Designing a minibinder against a Tat pathway signal sequence domain protein

A leucine on a beta strand sits at the centre of this binding site, offering a backbone for hydrogen bonding and a greasy side chain for packing. The target is a Tat pathway signal sequence domain protein from Ascidiaceihabitans, and the binder is an 80-residue minibinder. All structures and outcomes here are computed predictions, untested by experiment.

Target sequence: MQPMRHIFCVLTGLAALWGAAGSAGTTKGILMELNAADLVGEACRVTFVVTNQTDTPVDKAIYETVLFSEKGSVLMLTLFDFGALPTGVPRVRQFQVSDTSCSRIGMVLINGANTCTVAGDQNEICGSGLGTSSRIDIELKG

Starting binder: MRPVRLPVDPDDDLGVQVNVPADISDDELDELRSFFREGAAYLRERGSLNFRALMLLARFIQDGDFSLEAFKAEYERAAQ

Predicted starting complex, target first:
């Protein structure tokens, strides 16, 4: 217990669970970061860093994904297959968006989990508590 | 993997992208395009051409399952 910030996070667990939906010592989820977007030929290659911060390994995570233009119109619907997400290990996943320069994309929306396999069964863990962030000018929401 | 863009409507900018093996044959590509077209037509006839149903079509394609009968069965089950 070196940093004072960690003590703050640990102590939120008591009957103050009204903050359970969002307290600092909170329910862990899958964290998805839009890390980069690079033009490759005539496609935009998007790079995600995904960390499963839960106690439950995910065998297969496929997300329904919507790409919006800078003007807010829907450009494309697709499925991004992140594959297996073992607990505590960040994974880098890359996907190409065909016939689209990266500058045309204003936002990526994770519209929900299409497939979330845990021990052979569908599970809510891929969508429940999903955290999104972006390191680049393209927004990531979900 | 290789992205393949599938138009939802000839007059619409909206597209669905599927990701398929890079070595997909031309015959398989024709088959997946036909499957998507027929599946979309089925959904349109039922008034069900929506984002979630289109993503189910995309999943079938990405899994390599071009059976329209299997898609219809799964769509009916998922709609419950």
């Amino acid at each position: 217990m070196q940093p004072m910030r960690h003590i703050f996070c640990v102590l939120t667990g008591l009957a103050a669970l009204w903050g359970a939906a969002g307290s600092a010592g909170t329910t862990k989820g899958i964290l998805m970061e839009l890390n980069a977007a690079d033009l490759v030929g005539e496609a935009c290659r998007v790079t995600f860093v995904v960390t499963n911060q839960t106690d439950t390994p995910v065998d297969k995570a496929i997300y329904e994904t919507v790409l919006f233009s800078e003007k807010g119109s829907v450009l494309m619907l697709t499925l991004f297959d992140f594959g297996a997400l073992p607990t505590g290990v960040p994974r880098v996943r890359q996907f190409q968006v065909s016939d689209t320069s990266c500058s045309r994309i204003g936002m990526v929306l994770i519209n929900g989990a299409n497939t979330c396999t845990v021990a052979g069964d569908q599970n809510e863990i891929c969508g429940s508590g999903l955290g999104t962030s972006s390191r680049i000018d393209i927004e990531l929401k979900g | 993997m290789r992205p393949v863009r599938l138009p939802v409507d000839p007059d619409d900018d909206l597209g669905v992208q599927v990701n398929v093996p890079a070595d997909i044959s031309d015959d398989e590509l024709d088959e997946l395009r036909s499957f998507f077209r027929e599946g979309a037509a089925y959904l349109r006839e039922r008034g069900s051409l929506n984002f979630r149903a289109l993503m189910l079509l995309a999943r079938f394609i990405q899994d390599g399952d071009f059976s329209l009968e299997a898609f219809k069965a799964e769509y009916e089950r998922a709609a419950q």

The binder's second strand pairs with the backbone of that leucine, target Leu77, through Gly15 and Gln17. Its second helix lays Phe51, Met55 and Ala58 across a patch that includes target Val66, Leu77 and Leu79. Each trial alters the baseline, the best design so far, and is compared with it. Substitutions always refer to the binder.

Trial 1 combines Arg5Thr, Leu14Met and Leu54Asn, and greatly underperforms in silico. In the baseline, Arg5 on the first strand grazes the target, loop residue Leu14 rests on target Leu77, and helix residue Leu54 brushes that same leucine. The variant cannot be placed reliably, so its contacts are unknown and no single substitution can be blamed.

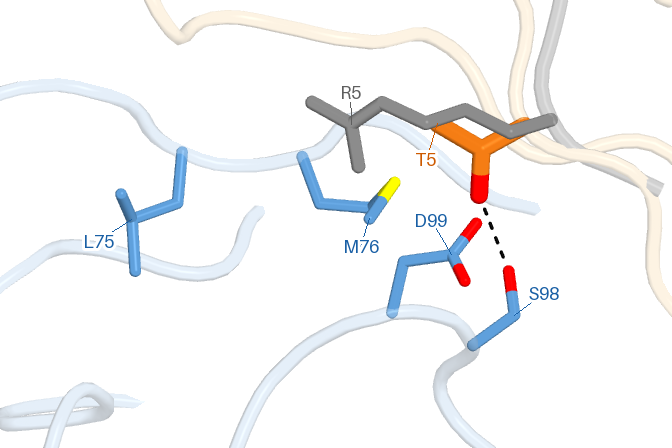
Arg5Thr near target Leu75, Met76 and Ser98, with the old side chain gray, the new one orange and target residues blue. Each close-up shows one of several predicted models, with close polar atoms joined by dashes; a bond that most other predictions lack is treated as absent in the text.

Trial 2, with Phe51Tyr, Leu54Tyr and Ala58Asp, underperforms by a wide margin. These helix positions originally face target Val66, Leu77 and Leu79. No dependable complex emerges, though a charge beside target Leu79 or crowding by the tyrosines could plausibly disturb this nonpolar patch.

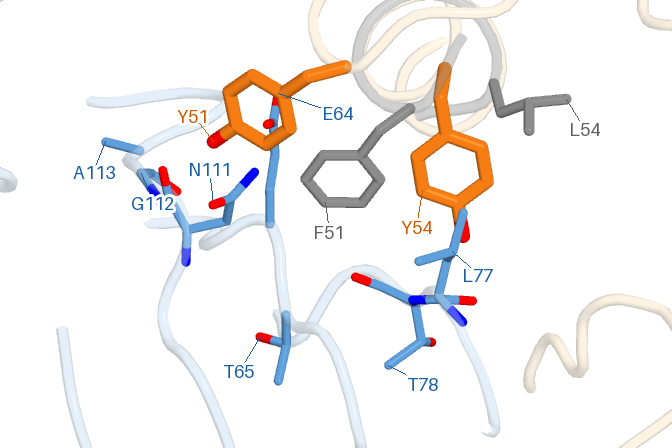
Phe51Tyr and Leu54Tyr, overlaid on the baseline pose, near target Glu64, Leu77 and Asn111.

Trial 3 introduces Val16Tyr, Arg52Asn and Arg59Leu, and underperforms the baseline. Beforehand, binder Val16 leans on target Leu77, Arg52 forms a salt bridge with target Glu64, and Arg59 skims the edge of the site. The variant's position is uncertain, leaving the cause unresolved.

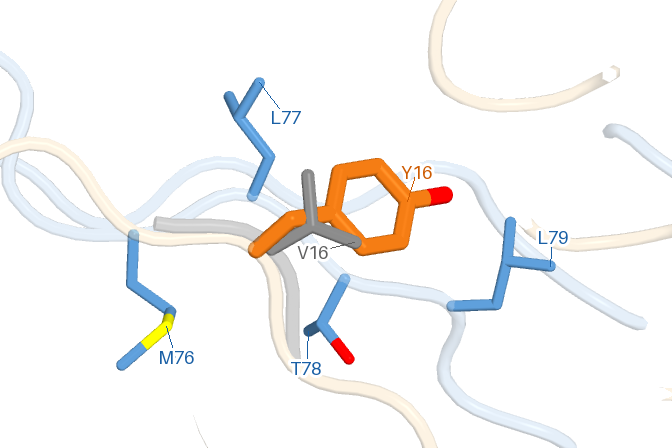
Val16Tyr beside the target strand from Met76 to Leu79.

In trial 4, Arg5Asp, Leu14Glu and Leu54Lys together underperform in silico. Both binder leucines near target Leu77 become charged, which may suit that oily neighbour poorly, but there is no trustworthy structure to confirm it.

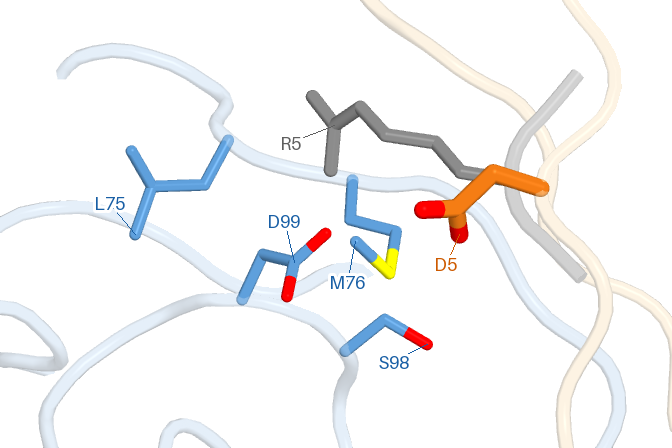
Arg5Asp near target Met76, Ser98 and Asp99.

Trial 5 makes Phe51Ser alone and performs about level with the baseline, so it is not kept. The ring covers target Val66 and Leu77, whereas serine reaches only Leu77. Meanwhile binder Arg5 settles against target Met76, and binder Leu14 against target Val74. The ring appears dispensable, perhaps because other packing compensates.

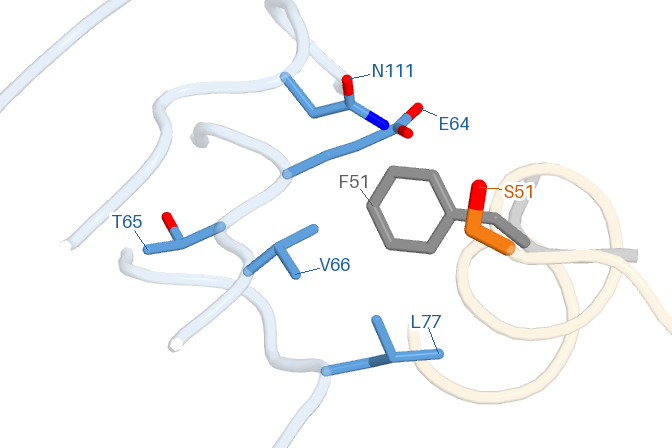
Phe51Ser with target Glu64, Val66 and Leu77.

Arg52Ser, in trial 6, makes little difference and is also set aside. The salt bridge to target Glu64 disappears, and serine finds no lasting partner. Exposed salt bridges often contribute little because water competes for both charges, which may be the case here.

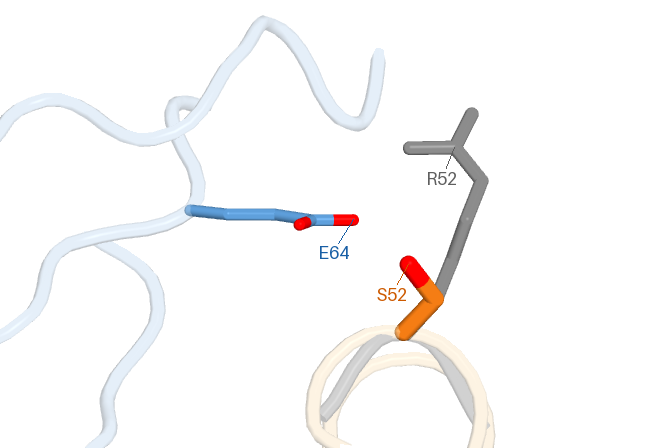
Arg52Ser and target Glu64.

Trial 7 tests Gln17Arg, which underperforms severely. From the binder's second strand, glutamine lies against target Met76, makes backbone hydrogen bonds with Leu77 and Thr78, and reaches across to bond with the backbones of Gln96 and Ser98 and the Ser98 side chain. Arginine yields no reliable placement. Its longer side chain donates hydrogen bonds but cannot accept them, so it probably cannot stand in for the amide.

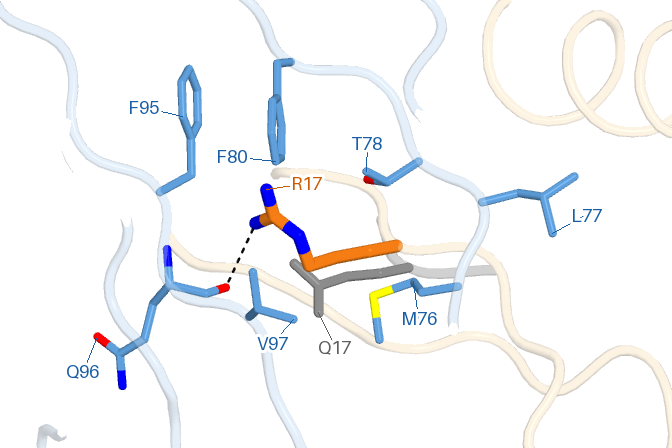
Gln17Arg among target Met76, Thr78, Gln96 and Val97.

With Gly15Ala, trial 8 outperforms in silico and becomes the baseline. Both residues make the same backbone hydrogen bond with target Leu77, so the contacts do not explain the gain. One possibility is that alanine, being less flexible than glycine, steadies the pairing strand.

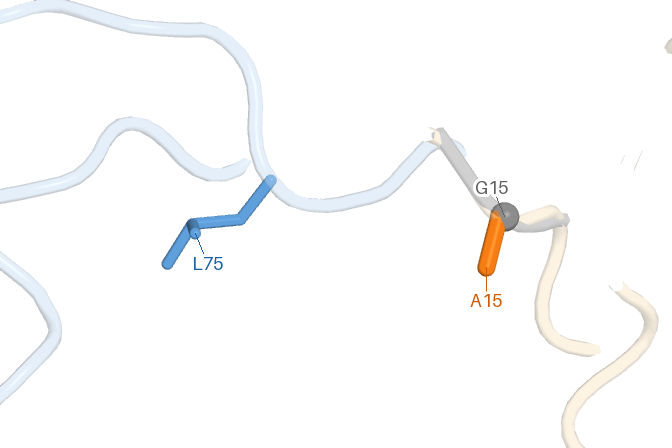
Gly15Ala next to target Leu75.

Trial 9 makes Gln17Thr and heavily underperforms the new baseline. No convincing complex is predicted. Threonine is polar and suits strands, but it is likely too short to reproduce glutamine's bonds to target Gln96 and Ser98.

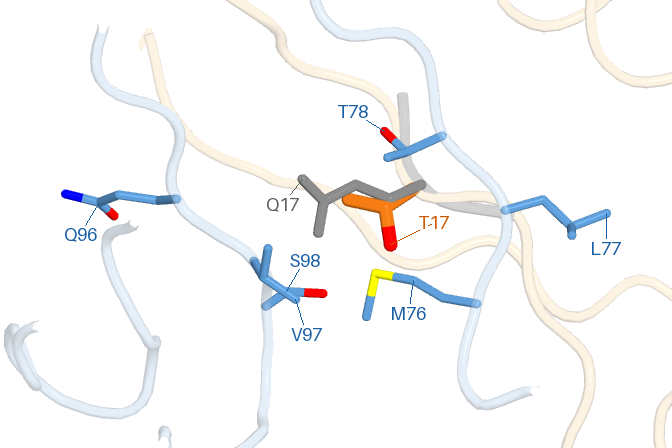
Gln17Thr with target Met76, Gln96 and Ser98.

Trial 10 brings Pro3Gln, Arg5Ser and Leu14Tyr, and roughly matches the baseline, which stays. Binder position 3 shifts from target Ser98 to Gln96, position 5 remains peripheral, and Tyr14 lies firmly against target Val74, Leu75 and Leu77, which leucine only brushes. Binder Asn19, however, loses the hydrogen bonds it makes in the baseline to target Thr78 and Leu79. The gains and losses may cancel.

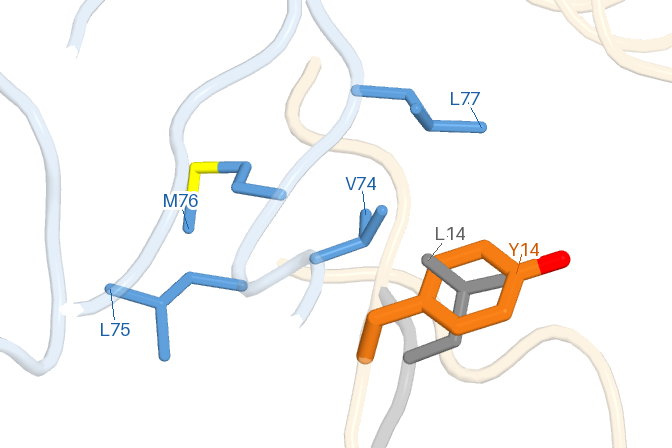
Leu14Tyr beside target Val74, Leu75 and Leu77.

In trial 11, Met55Phe outperforms by a large margin in silico and is carried forward with Ala15. Methionine at this helix position contacts target Glu64, Leu77, Thr78 and Leu79. Phenylalanine keeps them all and adds target Val66. Its broad, rigid ring seems to fill the largely nonpolar surface across these strands better, outweighing a lost hydrogen bond from binder Arg59 to target Thr115.

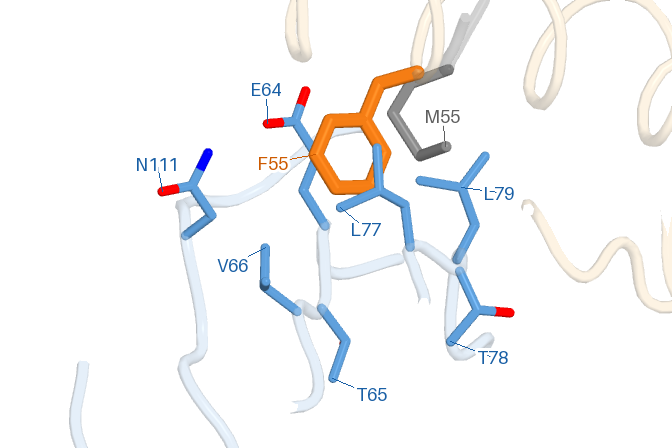
Met55Phe among target Glu64, Val66, Leu77 and Leu79.

Trial 12, Ser67Asp, leaves performance essentially unchanged and is not adopted. Neither residue at this loop position holds a contact with the target, so the added charge presumably has little to act on.

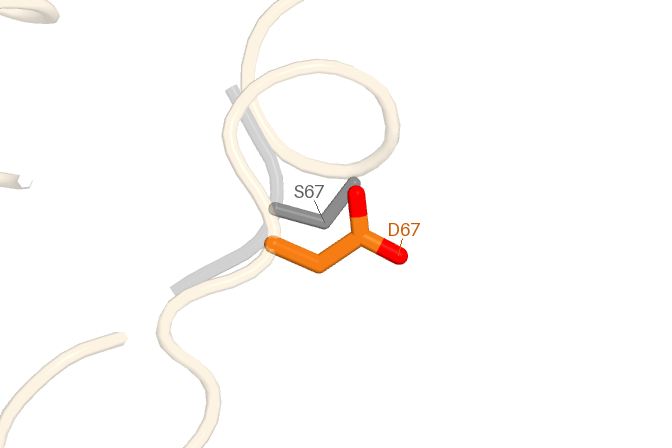
Ser67Asp, with no target residue near enough to draw.

Phe55His, in trial 13, underperforms sharply. Histidine still meets target Glu64, Leu77 and Leu79 and hydrogen bonds to the backbones of Thr65 and Thr78, but gives up packing against Val66 and Thr78. Binder Phe51 picks up target Val66, while binder Val16 and Asn19 let go of target Leu77 and Thr78, respectively. This spot apparently rewards nonpolar coverage more than added hydrogen bonds.

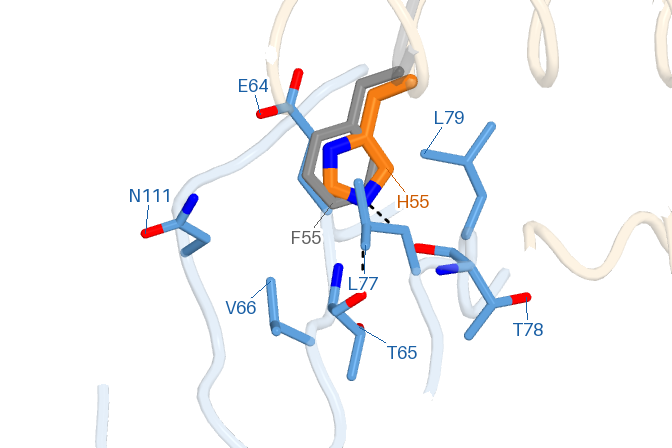
Phe55His with target Thr65, Val66, Leu77 and Thr78.

Trial 14 tries Gln17Leu, and it underperforms. Leucine preserves the binder's backbone bonds and nestles against target Met76, Thr78 and Val97, but cannot bond to Gln96 or Ser98. Binder Asn19 also loses its hydrogen bonds, while binder Arg59 gains bonds to target Asn114 and Thr115. Taken with arginine and threonine, this suggests that position 17 needs both glutamine's reach and its amide.

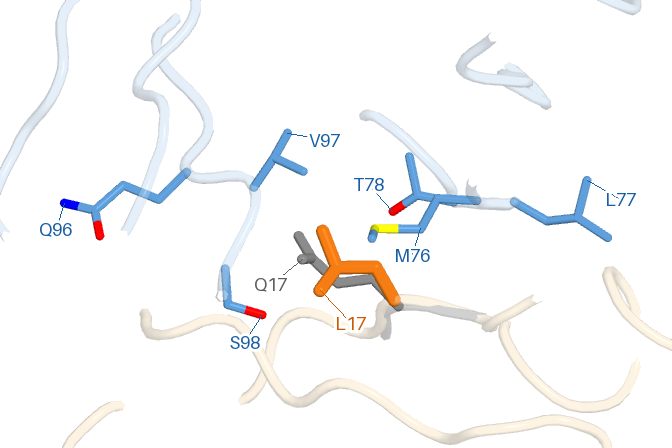
Gln17Leu near target Met76, Thr78, Val97 and Ser98.

Trial 15 joins Val16Ser, Phe55Ile and Arg59Val, and strongly underperforms in silico. It removes the valine that rests on target Leu77, the ring that spans target Val66 and Leu79, and a marginal arginine. Lost hydrophobic packing is a reasonable guess, but the variant has no credible docked arrangement and the effects cannot be separated.

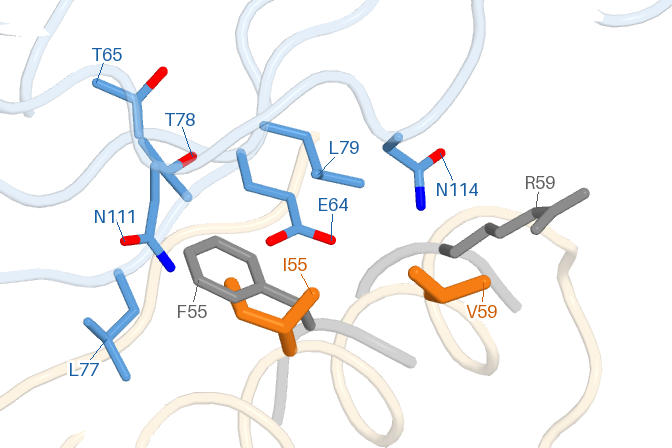
Phe55Ile and Arg59Val near target Glu64, Leu77, Leu79 and Asn114.

Trial 16 combines Asp11Ala, Phe51Ala and Asp65Arg, and outperforms the baseline, so all three are kept. Loop positions 11 and 65 have no stable target contact before or after. Phe51 lies against target Val74 and Leu77, whereas alanine only grazes Leu77, and binder Val16 loses its hold on that leucine too. These contacts do not account for the improvement. The binder's less negative charge might matter, but no substitution can be credited alone.

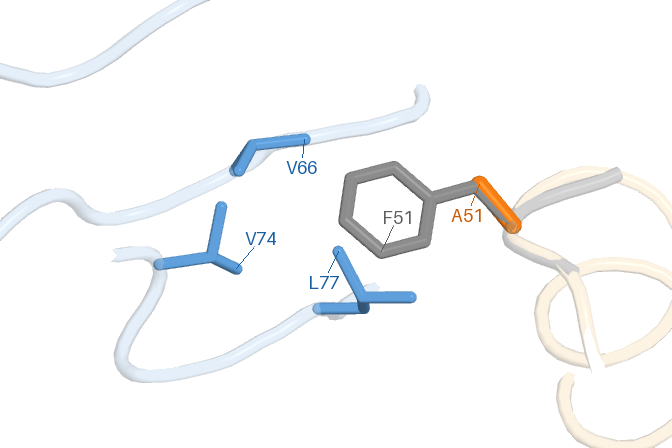
Phe51Ala with target Val66, Val74 and Leu77.

In trial 17, Ala15Ile, Gln17Tyr and Gln62Leu greatly underperform in silico. Position 15 keeps its backbone bond to target Leu77 but loses the one alanine now makes to Leu75. Tyr17 lies against target Met76, Val97 and Ser98 and still bonds to the Ser98 backbone, yet drops the bonds to Gln96 and the Ser98 side chain. On the helix, Leu62 retains target Leu79 and adds Ile62. Binder Pro3 and Arg59 gain contacts, while Asn19 loses its hydrogen bonds. A disrupted network along the strand may be responsible, though the substitutions are not tested separately.

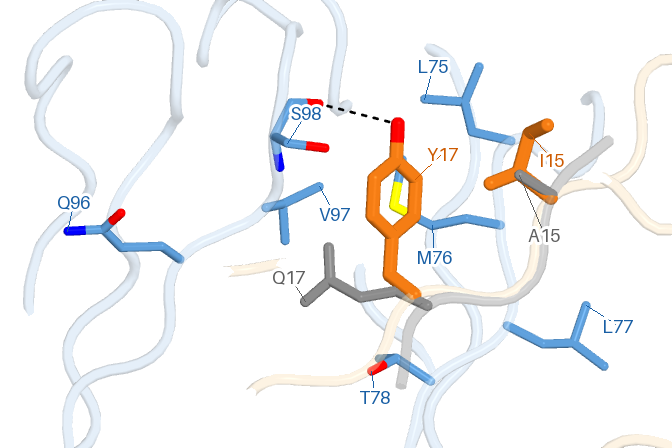
Gln17Tyr and Ala15Ile near target Leu75, Met76, Gln96 and Ser98.

The best design overall comes from trial 16. It carries Asp11Ala, Gly15Ala, Phe51Ala, Met55Phe and Asp65Arg, far outperforms the start in silico, and has a confidently predicted interface.

Final binder: MRPVRLPVDPADDLAVQVNVPADISDDELDELRSFFREGAAYLRERGSLNARALFLLARFIQDGRFSLEAFKAEYERAAQ

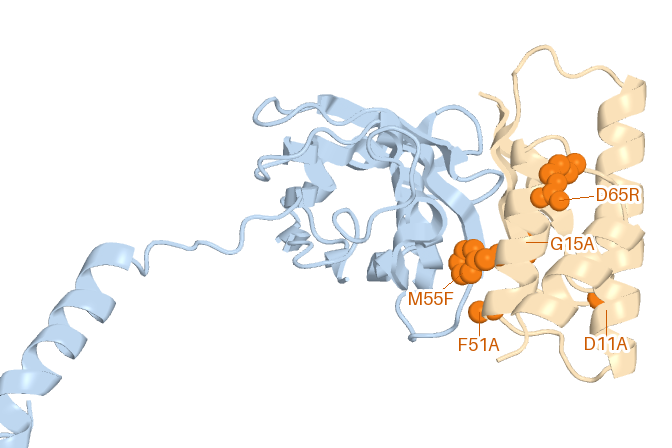
The final complex, with the target pale blue, the binder pale orange and side chains that differ from the start as orange spheres.

The predictions favor a binder that pairs a strand with target Leu75 and Leu77 and covers the neighbouring nonpolar patch with a helix. On the binder's strand, they prefer alanine to glycine at position 15, and glutamine at 17, where its amide reaches target Gln96 and Ser98. Binder Asn19 extends the hydrogen bonding to target Thr78 and Leu79, although one variant loses those bonds at no net cost. On the helix, they favor a large nonpolar ring, phenylalanine, at 55, flanked by Leu54 against target Leu77 and by Ala58 and Gln62 against target Leu79.

Binder positions 51 and 52 tolerate small side chains, and position 67 accepts a negative charge. The modelled results argue against replacing Gln17 or putting histidine at 55. Less certainly, because those substitutions come in groups, they also argue against charged or polar side chains at binder positions 54 and 58, which face the target's leucines.